We began with a nanobody set against ribose-5-phosphate isomerase B from the Bacteroidota/Chlorobiota group. Every structure and binding outcome here came from computation, and nothing was measured.

Target: MKRKIAIAADHAGYEYKEIVKNFLSEKFDVQDFGTFSTNSVDYPDFVHPAATSVENGENELGILICGSGNGVQITANKHQKIRCALCWMPEIAVLARQHNDANMISMPARFISKEVAIEIAEKFLSTDFEGGRHQNRVDKIAVC

Starting nanobody: EVQLVESGGGLVQAGGSLRLSCVASGITISNNNMAWYRQPPGNERDWVATIYKSVLAYADSVKGRFTVSRDNAKNTLYLQMNSLEPEDTATYYCWDNNNRIWGQGTLVTVSS

The two are predicted to dock like this:
Amino acid sequence: MKRKIAIAADHAGYEYKEIVKNFLSEKFDVQDFGTFSTNSVDYPDFVHPAATSVENGENELGILICGSGNGVQITANKHQKIRCALCWMPEIAVLARQHNDANMISMPARFISKEVAIEIAEKFLSTDFEGGRHQNRVDKIAVC
Amino acid sequence: EVQLVESGGGLVQAGGSLRLSCVASGITISNNNMAWYRQPPGNERDWVATIYKSVLAYADSVKGRFTVSRDNAKNTLYLQMNSLEPEDTATYYCWDNNNRIWGQGTLVTVSS
Repeated sequence: MKRKIAIAADHAGYEYKEIVKNFLSEKFDVQDFGTFSTNSVDYPDFVHPAATSVENGENELGILICGSGNGVQITANKHQKIRCALCWMPEIAVLARQHNDANMISMPARFISKEVAIEIAEKFLSTDFEGGRHQNRVDKIAVC
Repeated sequence: EVQLVESGGGLVQAGGSLRLSCVASGITISNNNMAWYRQPPGNERDWVATIYKSVLAYADSVKGRFTVSRDNAKNTLYLQMNSLEPEDTATYYCWDNNNRIWGQGTLVTVSS
């Protein structure tokens, strides 16, 4: 069974979402929460369903894309069980998994190349949480 | 056989109302991420509304006029469209994001 991954973007991240989804689809079961065109949309309308699917365990991990990555990250992090990390280089995605148990990432389509976006996604999905002392810190993130 | 079938489209005068239905067969949609999309003539498919758990979301162009809902007993998704405008003319599609299935569409034409 392929691992289940959520992906979503607003119109500014649409092209990057399609490229990342297509790259990942050989190895992963990628569920695309939209948007599905370049027509202008409000990012929370797509982020909330995607984040909810990760939060309830329907998808294991999630990838969000917008222009700067900030709006989708902020929106996802309103969900109590979501830890969404803004990633603009692959090394940050590795650390987000290893140290912060990030279950979602956001990417800034306007500030990274398509090739870097693919590498970020690949590193995020292939890196495990280290646990140990990092677990104690992660357990303190949510305000309940 | 797994499919989504939309109905309820037709010709309506501006200011009128229609209710679209999307009946699922071969799958259960009761907890799925369901959406309505529409494709105006000669244009790309545009998002209209989403329903998933407690999440309800609407495109700005339809807020306050359209309501998405679901009847789990009938395995049916609805779109109530009020105060219709000519710009609402499109083929309306039901989308099941969990099973990644589109319906065949139902045409709505709003005359001025």

With each chain numbered sequentially, the binder's CDR2 lay on a target helix, Tyr52 and Val55 both resting on Pro49. Asn33 in CDR1 met the target's Phe33, while CDR3 reached a strand, where Arg100 formed a salt bridge with Asp29. The framework's Trp47 packed against the target's Asp45 and Phe46.

Each variant was built on the best design so far, which we'll call the parent sequence.

## Asn33Leu

For the Asn33Leu variant, we expected weaker binding than the parent sequence's. Asn33 had packed on the target's Phe33, but with leucine no reliable pose emerged. Leucine is similar in size, so losing the polar amide may have mattered.

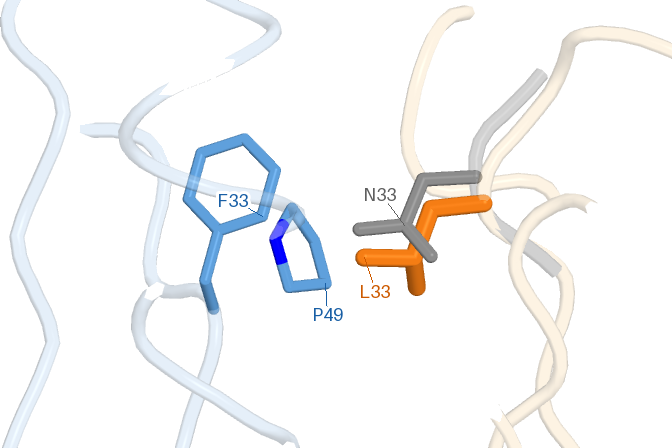
Asn33Leu near the target's Phe33 and Pro49, with the old side chain gray, the new one orange and target residues blue. Throughout, dashed lines are the polar contacts of just the one model drawn; some don't hold up in repeat predictions, and the text doesn't count them.

## Asn97Lys and Asn98Phe

With Asn97Lys and Asn98Phe introduced, the predicted verdict was impairment. In CDR3, Asn97 had touched the target's Phe33 and bonded through its backbone to Gln31, while Asn98 hydrogen-bonded to Glu58. The variant had no dependable pose, and either change could have been responsible.

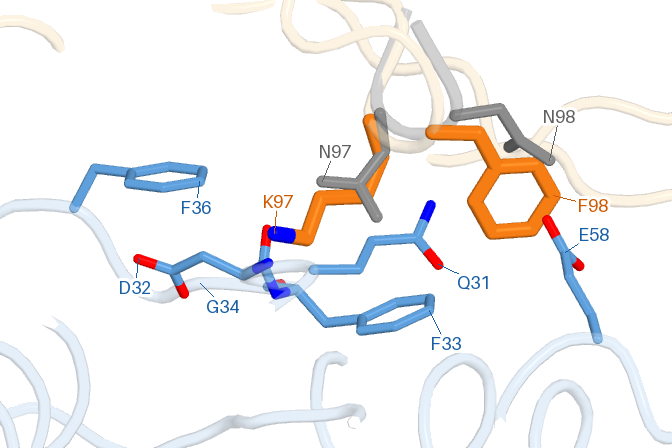
Asn97Lys and Asn98Phe, laid onto the earlier pose, near the target's Gln31, Phe33 and Glu58.

## Thr50Tyr

Due to Thr50Tyr, the modelled interaction was undermined. This CDR2 threonine had only grazed the target's Pro49, and tyrosine left the placement uncertain. Perhaps there was no room for a ring.

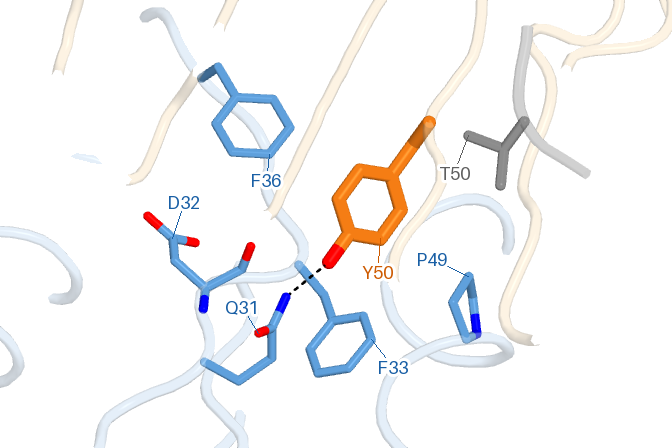
Thr50Tyr near the target's Phe33 and Pro49.

## Ser54Thr

Once Ser54Thr was in the sequence, predicted affinity was essentially unchanged. Neither side chain at this CDR2 position kept steady contact with the target. The binder's Asn98 lost its hydrogen bond to Glu58, apparently at little cost.

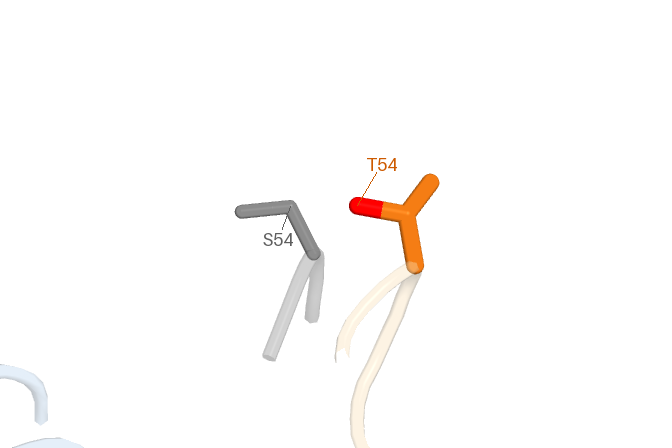
Ser54Thr, with no target residue close enough to draw.

## Tyr52Asp and Arg100Asn

For Tyr52Asp with Arg100Asn, we expected weaker binding. Tyr52 had packed on the target's Pro49 and Thr52 and hydrogen-bonded to Asn56 and Glu58. Arg100 had engaged Asp29, Val30 and Gln31. No convincing pose remained, and we couldn't separate the loss of the ring from that of the salt bridge.

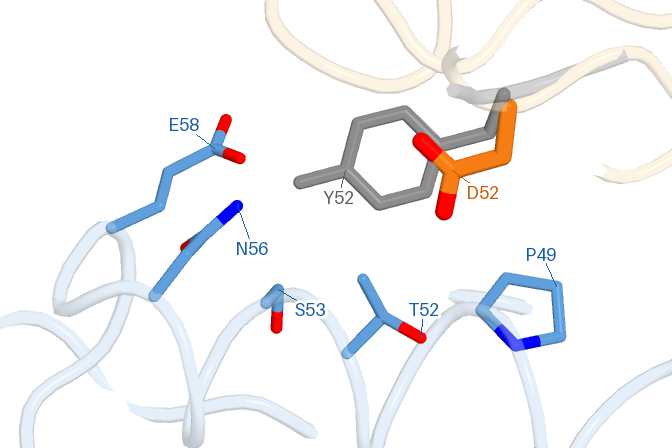
Tyr52Asp, laid onto the earlier pose, near the target's Pro49, Thr52, Asn56 and Glu58.

## Tyr52Ala

With Tyr52Ala alone, the computed verdict was impairment. Alanine removed both the ring that lay on the target helix and the hydrogen-bonding hydroxyl, and the pose became unreliable. At least one of those features seemed important.

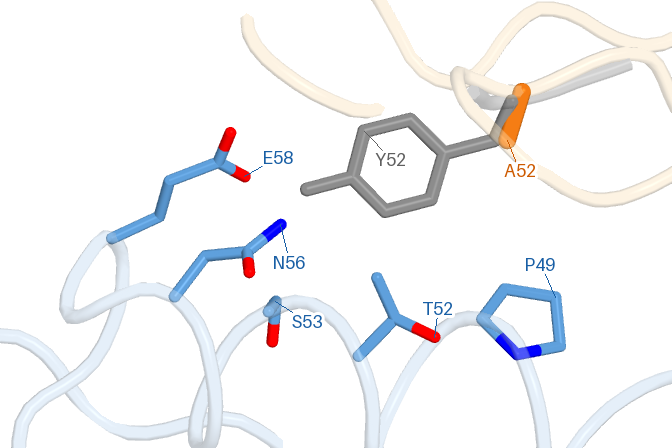
Tyr52Ala near the target's Pro49, Thr52, Asn56 and Glu58.

## Asn97Ala

Asn97Ala undermined the predicted interaction, and the binder found no settled pose. Alanine could in principle keep the backbone bond to the target's Gln31, so the likelier loss was side-chain packing near Phe33.

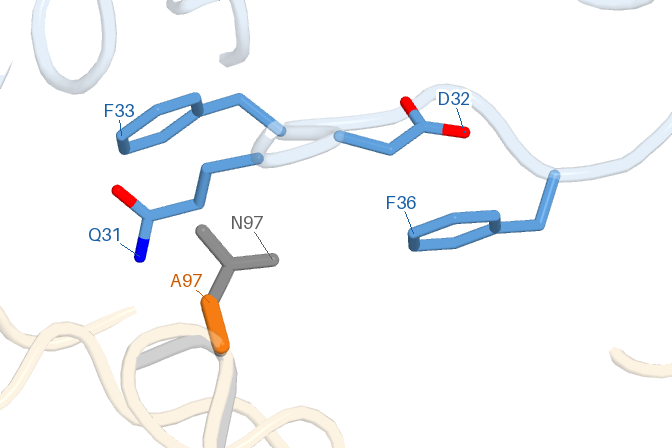
Asn97Ala, laid onto the earlier pose, near the target's Gln31 and Phe33.

## Tyr52Phe and Val55Trp

Once Tyr52Phe and Val55Trp were in, predicted affinity was far higher, and both were carried forward. Phe52 gave up tyrosine's hydrogen bonds but packed on the target's Phe33 and Ser53 as well as Pro49 and Thr52. Where valine had met only Pro49, Trp55 also covered His48 and hydrogen-bonded to Thr52.

Elsewhere, the binder's Lys53 gained packing on Thr52 and a salt bridge with Glu58, and Trp47 exchanged Asp45 for Phe36. The binder's Asp46 lost a hydrogen bond to Asn39, while its Asp60 moved clear of the like-charged Asp42. Broader aromatic coverage of the helix plausibly helped, though this variant couldn't divide the credit.

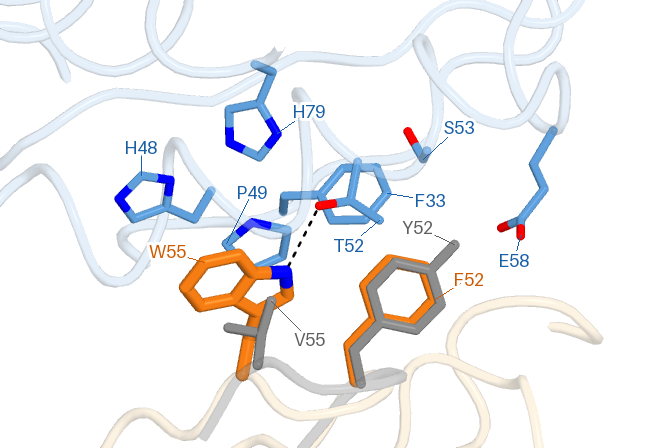
Tyr52Phe and Val55Trp near the target's Phe33, His48, Pro49, Thr52 and Ser53.

## Leu56Trp

For Leu56Trp, we expected weaker binding than the parent sequence's. This CDR2 leucine had brushed the target's Asp45, and tryptophan found no lasting contact. The binder's Asp60 again approached Asp42, and Lys53 lost its packing on Thr52, suggesting an indirect cost.

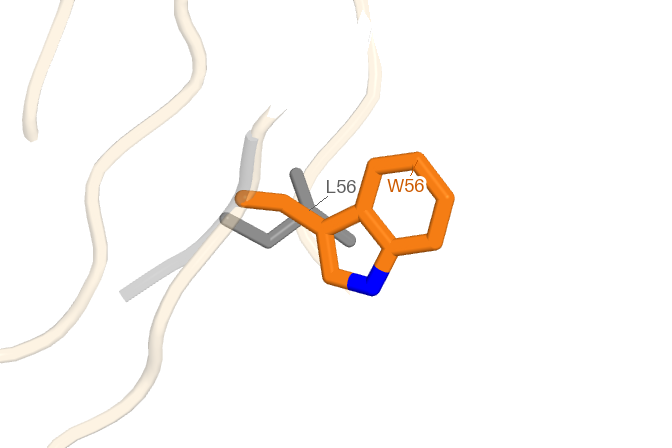
Leu56Trp, with no target residue near enough to show.

## Asn33Gln

With Asn33Gln introduced, the predicted verdict was improvement, giving a new parent sequence. Glutamine kept the packing on the target's Phe33 and added hydrogen bonds to Gln31 and the backbone of Asp32, although the binder's Asn97 lost contacts with those two residues. An extra methylene presumably brought the amide within reach of bonds that leucine's side chain could never form.

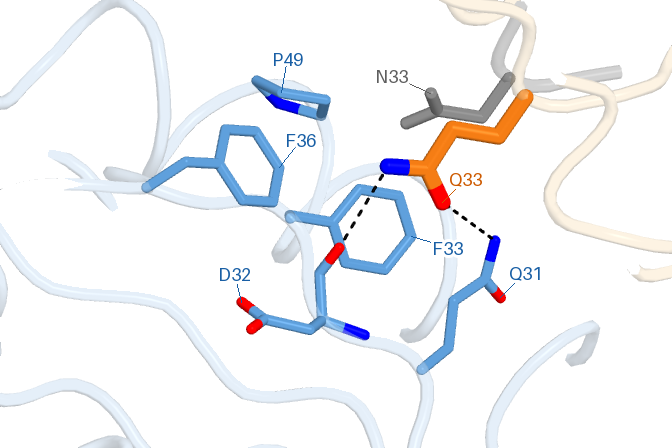
Asn33Gln near the target's Gln31, Asp32 and Phe33.

## Leu56Phe

Leu56Phe left the modelled interaction about as it was. Leucine by now had no steady target contact, and phenylalanine merely skimmed Asp45. The change was not kept.

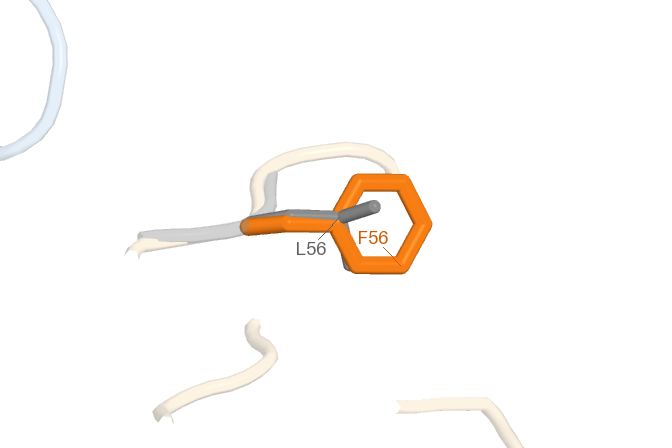
Leu56Phe, with no target residue within drawing range.

## Lys53Gly and Ala57Lys

Once Lys53Gly and Ala57Lys were in CDR2, predicted affinity was far lower, with no trustworthy pose. Glycine removed the side chain that had met the target's Thr52 and Glu58. Lysine put a long, charged group where alanine had packed on Phe46. Either could have done the damage.

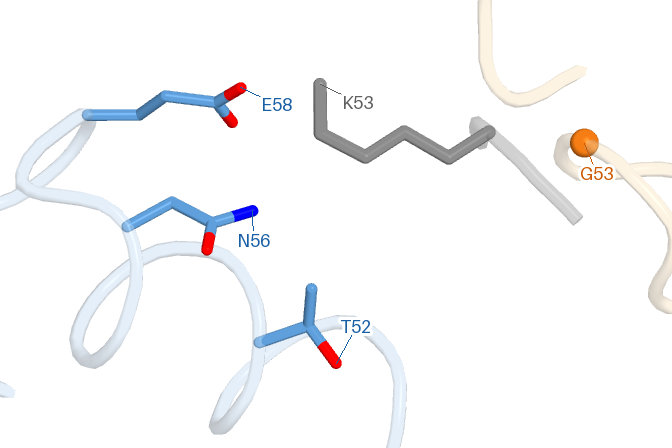
Lys53Gly near the target's Thr52, Asn56 and Glu58.

## Asn97Phe

For Asn97Phe, we expected stronger binding, and it joined the parent sequence. Asparagine was now making only glancing contact with the target's Gln31, whereas phenylalanine packed on Phe36. An underused position had apparently found an aromatic partner.

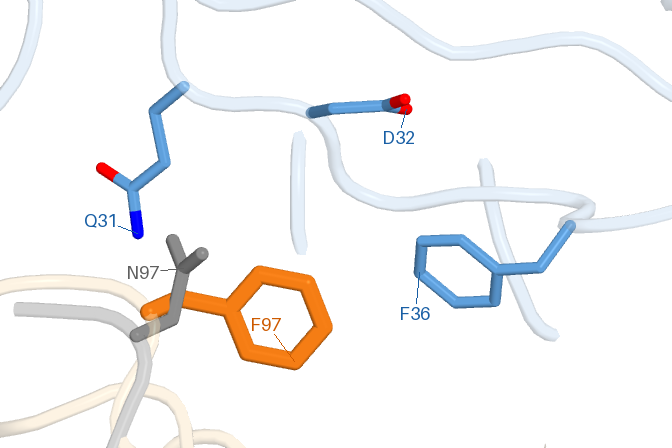
Asn97Phe near the target's Gln31, Asp32 and Phe36.

## Trp55Val

With Trp55Val introduced, the computed verdict was severe impairment. Tryptophan had covered the target's His48, Pro49 and Thr52 and hydrogen-bonded to the last, while valine gave no clear pose. This reversal showed how heavily the design now leaned on Trp55.

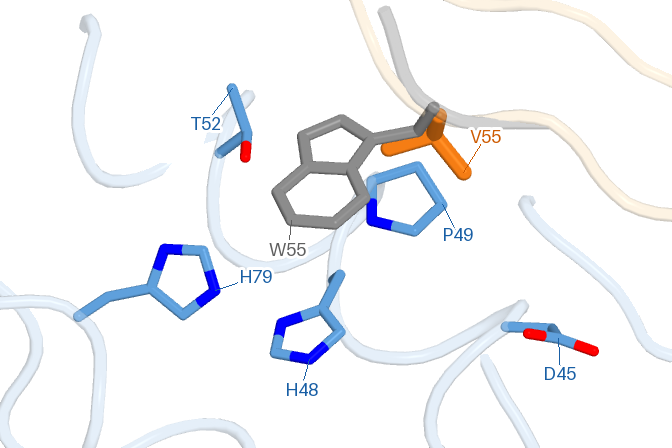
Trp55Val, laid onto the earlier pose, near the target's His48, Pro49 and Thr52.

## Phe97Leu

Due to Phe97Leu, the predicted interaction was undermined. Both side chains packed on the target's Phe36, so the contacts alone didn't explain it. A flat ring may simply have fitted that neighbour better.

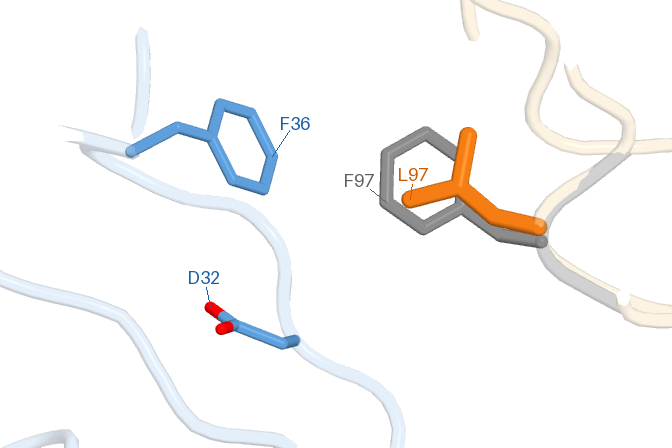
Phe97Leu near the target's Asp32 and Phe36.

## Lys53Tyr

Once Lys53Tyr was in, predicted affinity was higher, and we carried it forward. Tyrosine kept the packing on the target's Thr52 and replaced the salt bridge to Glu58 with packing and a hydrogen bond. The ring's broader surface seemed to outweigh the lost charge.

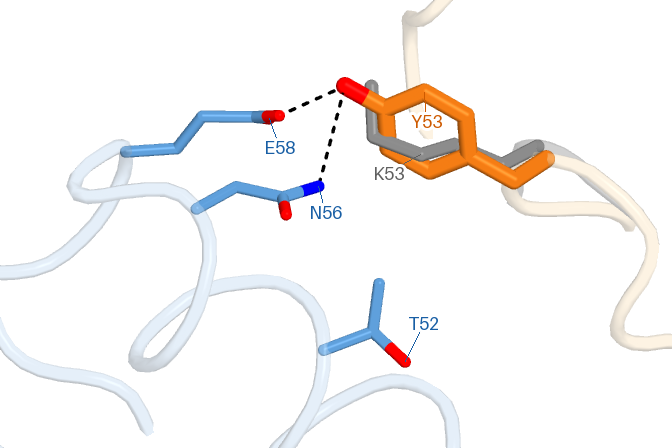
Lys53Tyr near the target's Thr52, Asn56 and Glu58.

## Phe52Ile

For Phe52Ile, we expected much weaker binding. Isoleucine still met the target's Phe33 and Pro49 but no longer Thr52 or Ser53. The binder's Trp55 also lost its packing on Thr52, although Tyr53 picked up Ser53. Hydrophobicity without the ring's reach appeared insufficient.

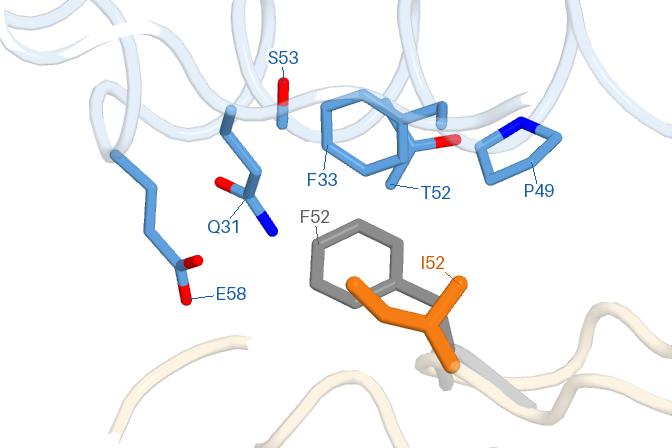
Phe52Ile near the target's Phe33, Pro49, Thr52 and Ser53.

## Phe97Leu alongside Tyr53

With Phe97Leu introduced into the newer parent sequence, the predicted verdict was again impairment. Phenylalanine had packed on the target's Phe36, while leucine only brushed it and Asp32, consistent with a preference for the ring.

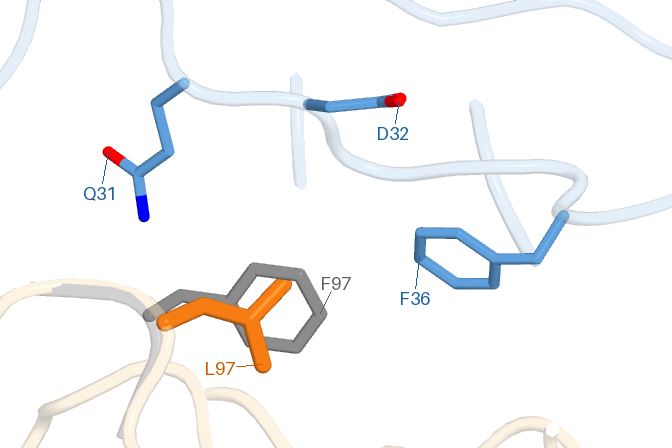
Phe97Leu near the target's Gln31, Asp32 and Phe36.

## What the predictions favor

The best design carried Asn33Gln, Tyr52Phe, Lys53Tyr, Val55Trp and Asn97Phe. It had a confidently modelled interface and was predicted to bind far better than the start.

Final nanobody: EVQLVESGGGLVQAGGSLRLSCVASGITISNNQMAWYRQPPGNERDWVATIFYSWLAYADSVKGRFTVSRDNAKNTLYLQMNSLEPEDTATYYCWDFNNRIWGQGTLVTVSS

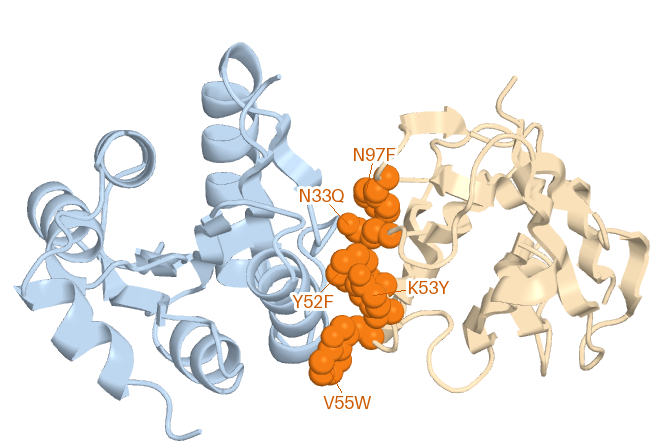
The final complex, target pale blue and binder pale orange, with side chains that differ from the start as orange spheres.

The predictions favored three CDR2 aromatics on and beside the target helix: Phe52 spanning Phe33, Pro49, Thr52 and Ser53; Trp55 covering His48 and Pro49 and bonding to Thr52; and Tyr53 engaging Glu58. They also favored a long, polar Gln33 reaching the target's Gln31 and Asp32, and an aromatic Phe97 against Phe36. The binder's Trp47 and Ala57 on Phe46, and its Arg100 paired with Asp29, completed the interface, though none was tested alone.

The changes to avoid were smaller, non-aromatic side chains at binder positions 52, 55 and 97, leucine at 33, tyrosine at 50 and tryptophan at 56. Positions 54 and 56 offered no predicted gain, and rings helped only where they had target surface to lie against.